The starting design is a nanobody (VHH) that sits across helices and strands of its target, a DUF6908 domain-containing protein. Its second binding loop, CDR2, lies against a helix and a neighbouring strand, while its third, CDR3, reaches into an adjoining patch of largely nonpolar side chains.

Target sequence: MSAKTIYKTLAPFFDAVDGTEEKALKFTAPGYMDLCIEALGYNDHEGRPVYSVAHYGEQNGDLMRDPDVTMGVDRETGTVEPLTYQNDYIGHYWEVYTDFVDGKPTKYYPAMKKDLAAMVTAWAKNIKAQGFNPAVHA

Starting nanobody: DVQLVESGGGLVQPGGSLRLSCVASGFTFSDYYMGWVRQAPGKGLEWVSEIYLLGTTKYADSVKGRFAISRDNAKNTLYLQMNRLKPEDTAVYYCARGEFGQGGFNYAGQGTQVTVSS

Backbone model:
Amino acid sequence: MSAKTIYKTLAPFFDAVDGTEEKALKFTAPGYMDLCIEALGYNDHEGRPVYSVAHYGEQNGDLMRDPDVTMGVDRETGTVEPLTYQNDYIGHYWEVYTDFVDGKPTKYYPAMKKDLAAMVTAWAKNIKAQGFNPAVHA
Amino acid sequence: DVQLVESGGGLVQPGGSLRLSCVASGFTFSDYYMGWVRQAPGKGLEWVSEIYLLGTTKYADSVKGRFAISRDNAKNTLYLQMNRLKPEDTAVYYCARGEFGQGGFNYAGQGTQVTVSS
């Protein structure tokens, strides 16, 4: 299942981030964009701590998210759910859950949810294959 | 080796239609988001459309409602149906492959020329 597969790969990175005062780390692998992970300090609508996971490129001296995906992390079930997606190269921003009332979403996009989960699953495999290591950071 | 081979371009009058195709090889097509970018004469690259792994689509405002991107993962083929073509759509159209952390679209084909002229 995508949520468990994502968790298995990324949880050690989230744990490393949690061990810092700043709640943020920049992981490195030779030849690849840095992988920047930050605990955002709030929970999503299911009570899950939210993390930002991002690669940054550079265009005309500006940092470009490629992408920045926020994720709800459930350590009790061992699952991760992507929540938002931002890509600065094309100016796109997605929210899986929208139209919040009393902290609960009244609308969500099932096809987008599945597609973003598939994208993040592929990304997690690439992160592992590219040699990113939760112990190797700047 | 990653290869993307575009076809289906040509000369068409305003209001006409074309369907571009892009046959991919050298990678697992279904694992990548794909898209179309174009370059008008003397201009930079312009993002046109993209399609994600499971079929979610996005379009530039200038083509929304006129162009339709699609993919056939069984045939390793990306498509762009272009309707109600305008002179400003004149460009070389490139099929492009992207993945996270690679600077957006990081591979593109040789392109196919689309010319919209009365």

All structures and outcomes here come from computational prediction, and none has been measured in a laboratory. Residues are numbered sequentially along each chain, without an antibody numbering scheme.

The binder's backbone from Leu53 to Thr56 hydrogen-bonds to target Asp115, and its backbone from Gly101 to Gly103 does the same with target Asp66. Binder Phe100 settles among target Pro67, Tyr85, Met119 and Trp123, while binder Tyr52 lies against Tyr85, Trp94 and Met119. The binder's Tyr33 also touches Met119, and its Trp47, Glu50 and Lys58 gather around target His92.

The first candidate, Y33E, reads as a predicted loss for binding. The binder's tyrosine rests on target Met119, whereas the glutamate only grazes Tyr85 and Ile90. Binder Tyr52 also loses its hydrogen bond and packing with target Tyr85, and binder Glu99 loses a hydrogen bond to target Asn126. A carboxylate is probably a poor substitute for a ring on this rather nonpolar surface. The starting design remains the parent sequence, the one on which the next edit is made.

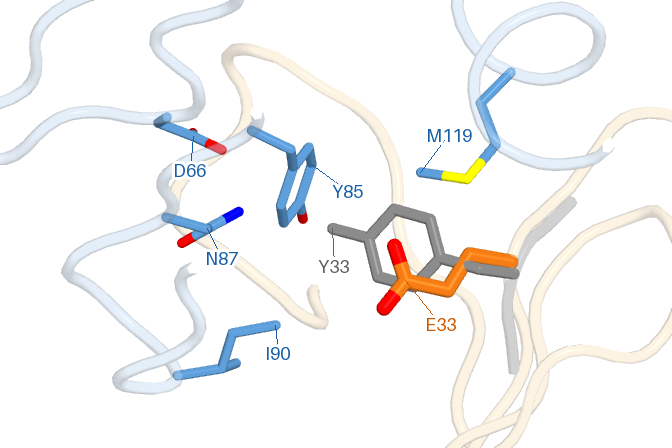
Y33E, with the old side chain in gray, the new one in orange, and target residues including Tyr85, Ile90 and Met119 in blue. These views use one predicted model apiece and draw its polar contacts as dashes; the text goes by what most predictions agree on, which may be fewer bonds.

For K58Y, the prediction is an improvement. The binder's lysine lies along target His92 and Trp94, and the tyrosine keeps both contacts while adding a hydrogen bond to Trp94. A flat ring with a polar group plausibly suits these two aromatic neighbours better than a flexible, charged chain does. The surroundings adjust as well: binder Asp31 meets target Ala122, and binder Tyr33 shifts from Met119 to Ile90, while binder Trp47 and Thr56 give up their packing against His92 and Asp115, respectively. K58Y enters the parent sequence.

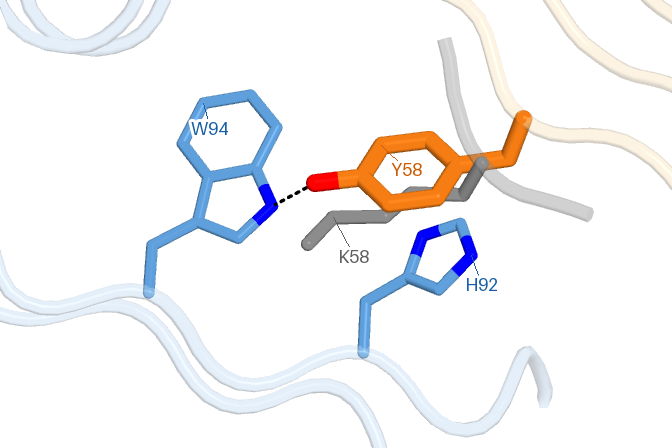
K58Y beside target His92 and Trp94.

With L54A, the nanobody is predicted to grip the target far worse. Binder Leu54 covers Lys114, Asp115 and Ala118 on the target helix. Alanine keeps the first two contacts and the backbone hydrogen bond to Asp115, but falls short of Ala118. Binder Tyr33 also leaves target Ile90, and binder Tyr52 loses a hydrogen bond that it makes to His92 in the parent sequence. The leucine's reach along a full helical turn may help to seat the whole loop, and it is retained.

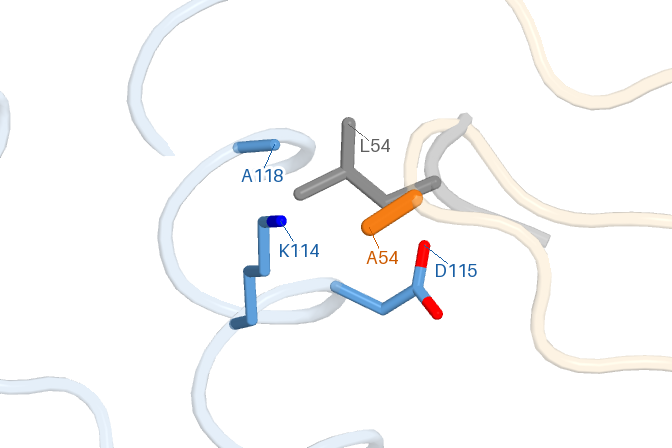
L54A beside target Lys114, Asp115 and Ala118.

Y33S comes out as a large predicted loss for binding. The binder's tyrosine leans on target Ile90, while serine finds no lasting partner on the target. Binder Trp47 and Thr56 recover their earlier packing, but Asp31 parts from target Ala122, and both Glu50 and Tyr52 stop packing against target His92. Since a small neutral residue fares badly here, as an acidic one does, the missing ring is a likelier common cause than charge. Tyr33 stays.

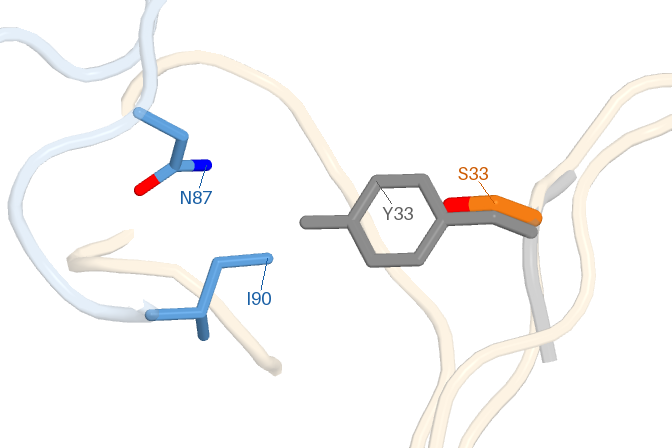
Y33S near target Asn87 and Ile90.

The computed verdict on T56I is an improvement. Binder Thr56 touches target Trp94 and hydrogen-bonds to Asp115 through both its backbone and its hydroxyl. Isoleucine gives up the hydroxyl, keeps the backbone bond, and fits against Trp94, Met112 and Asp115. Both residues branch at the beta carbon, so the edit adds nonpolar surface with little change of shape. That surface appears to outweigh both the lost hydrogen bond and the loss of binder Tyr58's packing against Trp94. The parent sequence now carries T56I/K58Y.

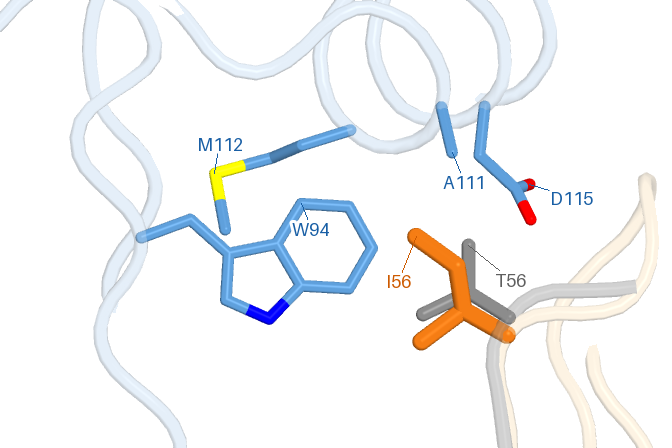
T56I among target Trp94, Ala111, Met112 and Asp115.

With L54F, the modelled grip on the target is far worse. Phenylalanine touches the same target residues as leucine, namely Lys114, Asp115 and Ala118, and keeps the backbone hydrogen bond, so its own contacts do not explain the result. Farther away, binder Tyr58 regains packing with target Trp94, but target His92 loses its packing with binder Glu50 and its hydrogen bond with binder Tyr52. The rigid ring may alter how the loop sits. The edit is not carried forward.

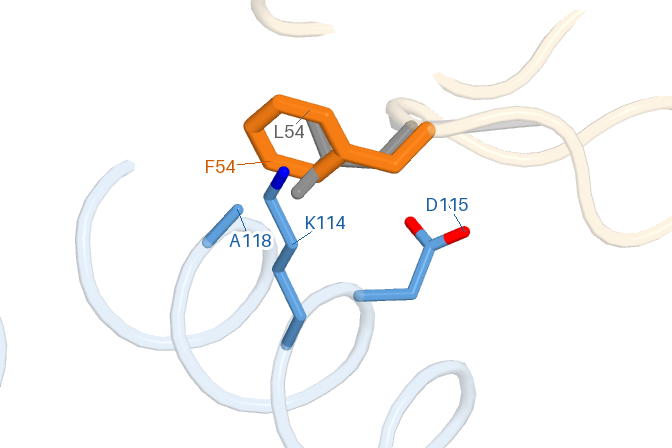
L54F beside target Lys114, Asp115 and Ala118.

E50D registers as a predicted gain for binding. Binder Glu50 presses against target Ile90 and His92 and hydrogen-bonds to the histidine. Aspartate, shorter by one methylene, keeps only the hydrogen bond. Binder Phe105 now reaches Ile90, while binder Tyr52 loses its hydrogen bond to His92. One reading is that the shorter acid satisfies the histidine and leaves the nonpolar Ile90 to a more suitable partner. The parent sequence becomes E50D/T56I/K58Y.

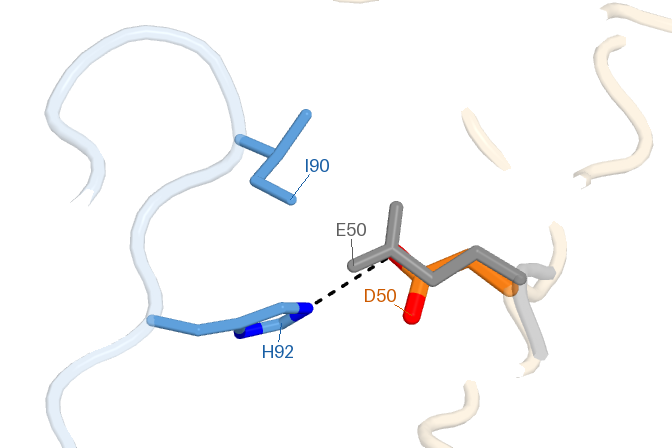
E50D beside target Ile90 and His92.

Made on this new parent sequence, L54F amounts to a predicted setback. The ring again reproduces leucine's contacts with target Lys114, Asp115 and Ala118, and this time the only loss is a distant hydrogen bond between binder Glu99 and target Gln130. The contacts offer little explanation, but an unfavourable result in two backgrounds suggests that this stretch of helix prefers leucine's size and shape. Leu54 is kept.

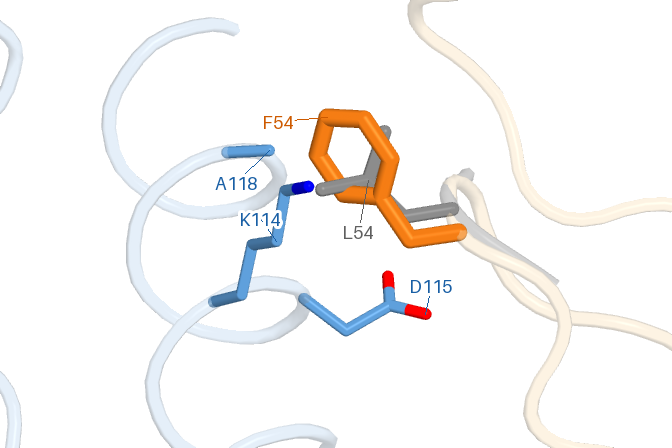
L54F in close-up, with target Lys114, Asp115 and Ala118.

With L53Y, the binder is expected to hold the target about as well as before. Binder Leu53 lies over target Ala118 and Met119, with its backbone bonded to Asp115. Tyrosine preserves all of this and extends to Ala122. The extra contact brings no evident benefit, perhaps because an alanine offers so little surface to bury. The parent sequence keeps its leucine.

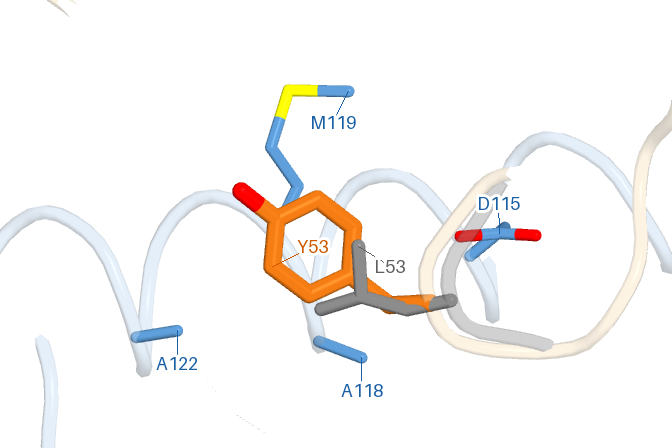
L53Y alongside target Asp115, Ala118, Met119 and Ala122.

I56S counts as a loss for predicted binding. Serine restores a side-chain hydrogen bond to target Asp115 and stays in contact with that residue, but gives up the isoleucine's packing against Trp94 and Met112. This agrees with the comparison between threonine and isoleucine: covering the nonpolar patch seems to be worth more than another bond to an aspartate that the binder's backbone already serves. Ile56 remains.

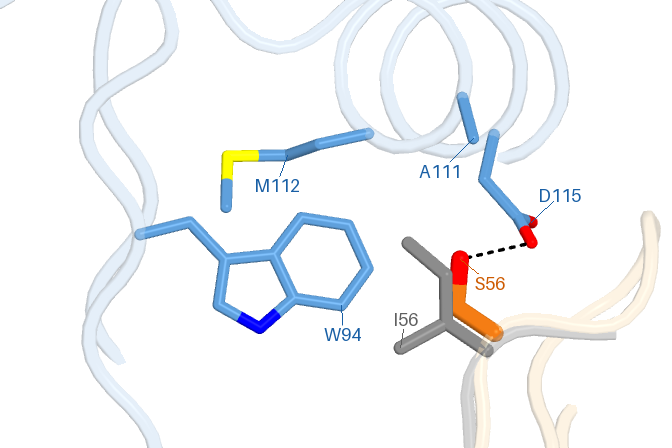
I56S among target Trp94, Ala111, Met112 and Asp115.

For Y58H, the prediction is a neutral change. Binder Tyr58 rests on target His92 and hydrogen-bonds to Trp94, while histidine packs against both and hydrogen-bonds to both. Elsewhere, binder Glu99 loses its bond to target Gln130. Histidine, like tyrosine, is a flat ring capable of hydrogen bonding, which may be why it serves about equally well. The parent sequence is unchanged.

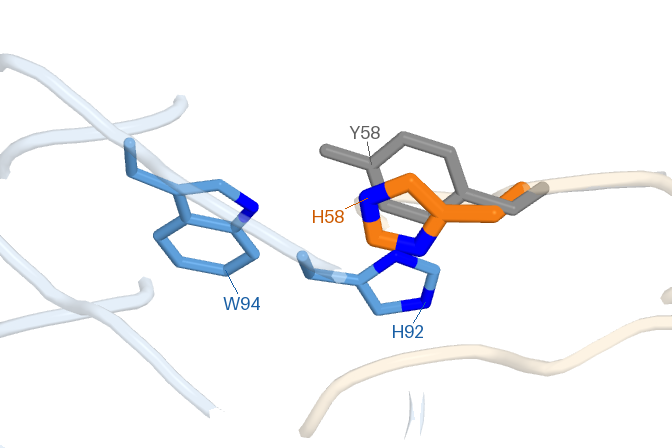
Y58H beside target His92 and Trp94.

With I56F, the nanobody has a weaker predicted grip. Phenylalanine retains the isoleucine's contacts with target Trp94, Met112 and Asp115, and adds Ala111. The bond between binder Glu99 and target Gln130 disappears, but it also does so in the neutral Y58H candidate, so that loss is an unconvincing explanation by itself. More plausibly, the site accommodates a compact, branched side chain better than a broad ring. The isoleucine is retained.

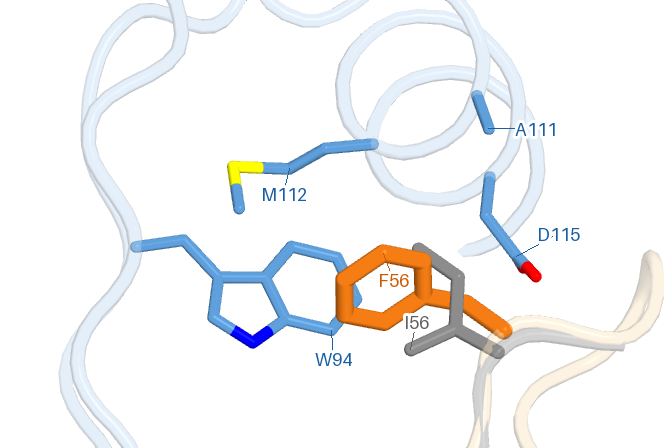
I56F among target Trp94, Ala111, Met112 and Asp115.

D50K emerges as a large loss for computed binding. The binder's aspartate hydrogen-bonds to target His92. Lysine loses that bond, lying instead against Ile90 and His92 and bonding to the backbone of Ile90. The edit reverses the charge and lengthens the side chain at once, so the two effects cannot be separated. Taken with the glutamate result, it suggests that a short hydrogen-bond acceptor suits this histidine. Asp50 stays.

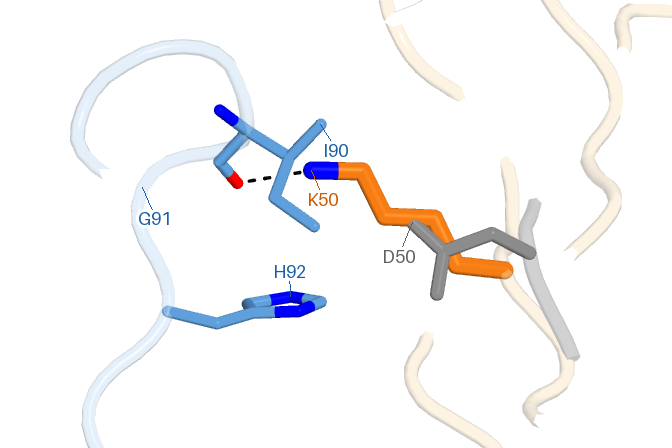
D50K beside target Ile90, Gly91 and His92.

The modelled result for Y58L is a setback. Leucine keeps the tyrosine's contact with target His92, but its side chain cannot form the hydrogen bond to Trp94, and no other contact changes. Nonpolar bulk alone appears insufficient at this position, so the parent sequence keeps Tyr58.

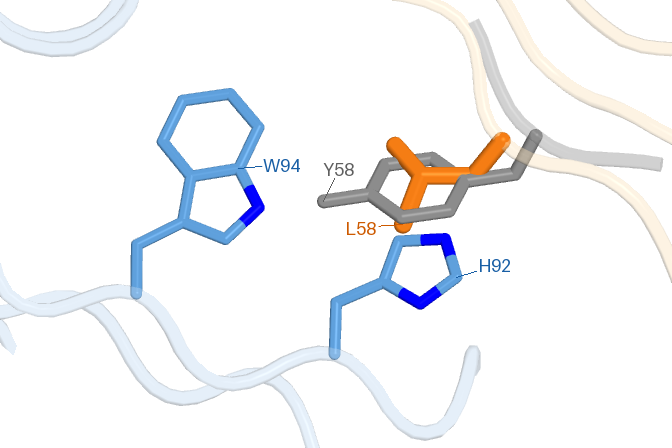
Y58L beside target His92 and Trp94.

With Y33F, the predicted grip is about the same. Phenylalanine leans on target Ile90 just as tyrosine does, and the rest of the interface is undisturbed. Because the edit removes only the hydroxyl, it supports the inference that the ring is what glutamate and serine lack. The candidate offers no clear advantage, and Tyr33 remains.

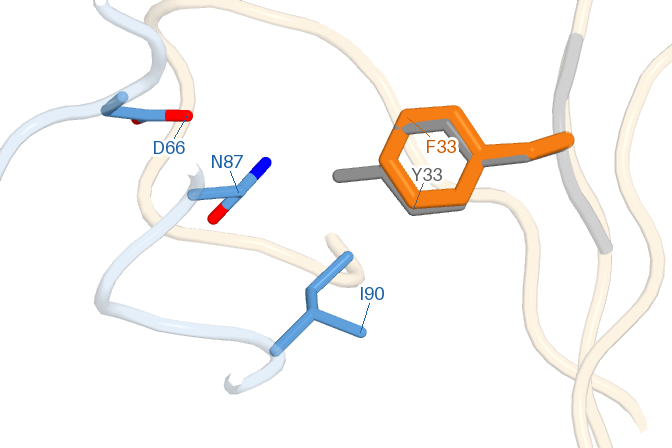
Y33F near target Asp66, Asn87 and Ile90.

Y58T reads as a predicted loss for binding. Threonine touches target His92 and hydrogen-bonds to it, but the tyrosine's bond to Trp94 is gone, as is the bond from binder Glu99 to target Gln130. A bond to His92 apparently does not replace one to Trp94. Tyrosine and histidine both have a ring and both bond to Trp94, whereas lysine, leucine and threonine show neither feature, so either or both could matter. The edit is not kept.

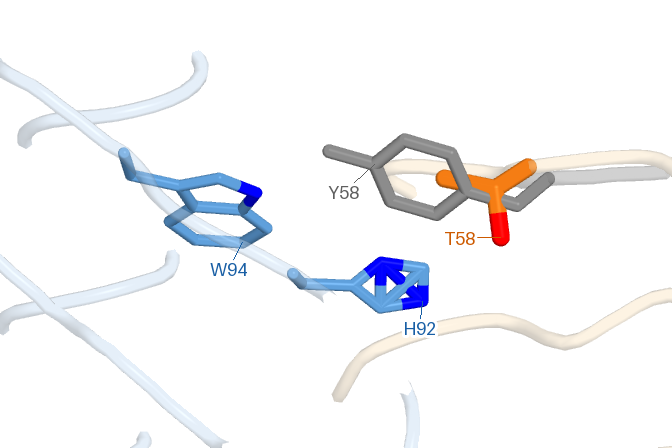
Y58T beside target His92 and Trp94.

The best design overall is E50D/T56I/K58Y. It is predicted to bind far better than the starting nanobody, and its interface is modelled with confidence.

Final sequence: DVQLVESGGGLVQPGGSLRLSCVASGFTFSDYYMGWVRQAPGKGLEWVSDIYLLGITYYADSVKGRFAISRDNAKNTLYLQMNRLKPEDTAVYYCARGEFGQGGFNYAGQGTQVTVSS

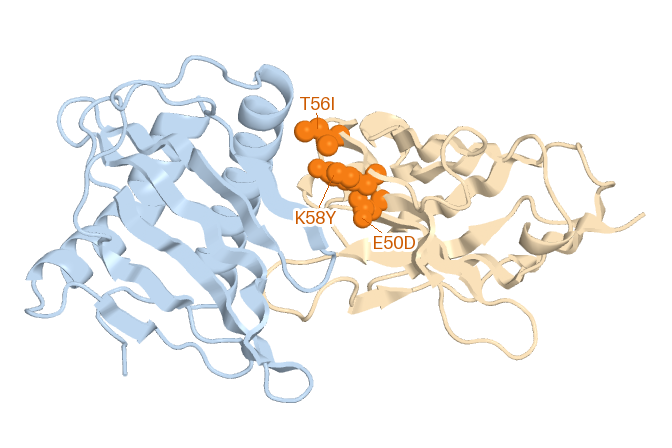
The whole final complex, with the target in pale blue, the binder in pale orange, and the side chains changed by E50D/T56I/K58Y as orange spheres.

The predictions favour a binder that offers loop backbone to the target's two aspartates, with binder residues 53 to 56 around Asp115 and residues 101 to 103 around Asp66. Between them, binder Tyr52 and Phe100 cover the surface around target Tyr85 and Met119. In the final design, binder Asp31 also forms a salt bridge with target Lys125, Glu99 bonds to target Gln130, and Phe105 touches target Ile90. None of these five side chains is edited, so their importance is inferred from the structure alone.

Along the target helix, the predictions favour medium-sized aliphatic side chains on the binder: leucine at 54 to span Lys114 to Ala118, and isoleucine at 56 to meet Trp94 and Met112. Position 53 accepts either leucine or tyrosine. Along the target stretch from Ile90 to Trp94, they favour an aromatic ring at binder position 33, a short acid at 50 to bond with His92, and a polar ring at 58, tyrosine or histidine, that bonds with Trp94.

They disfavour glutamate or serine at 33, lysine at 50, alanine or phenylalanine at 54, a small hydroxyl-bearing residue or phenylalanine at 56, and lysine, leucine or threonine at 58. On this surface, a side chain's size and chemical match are a better guide to predicted binding than the number of target residues it touches.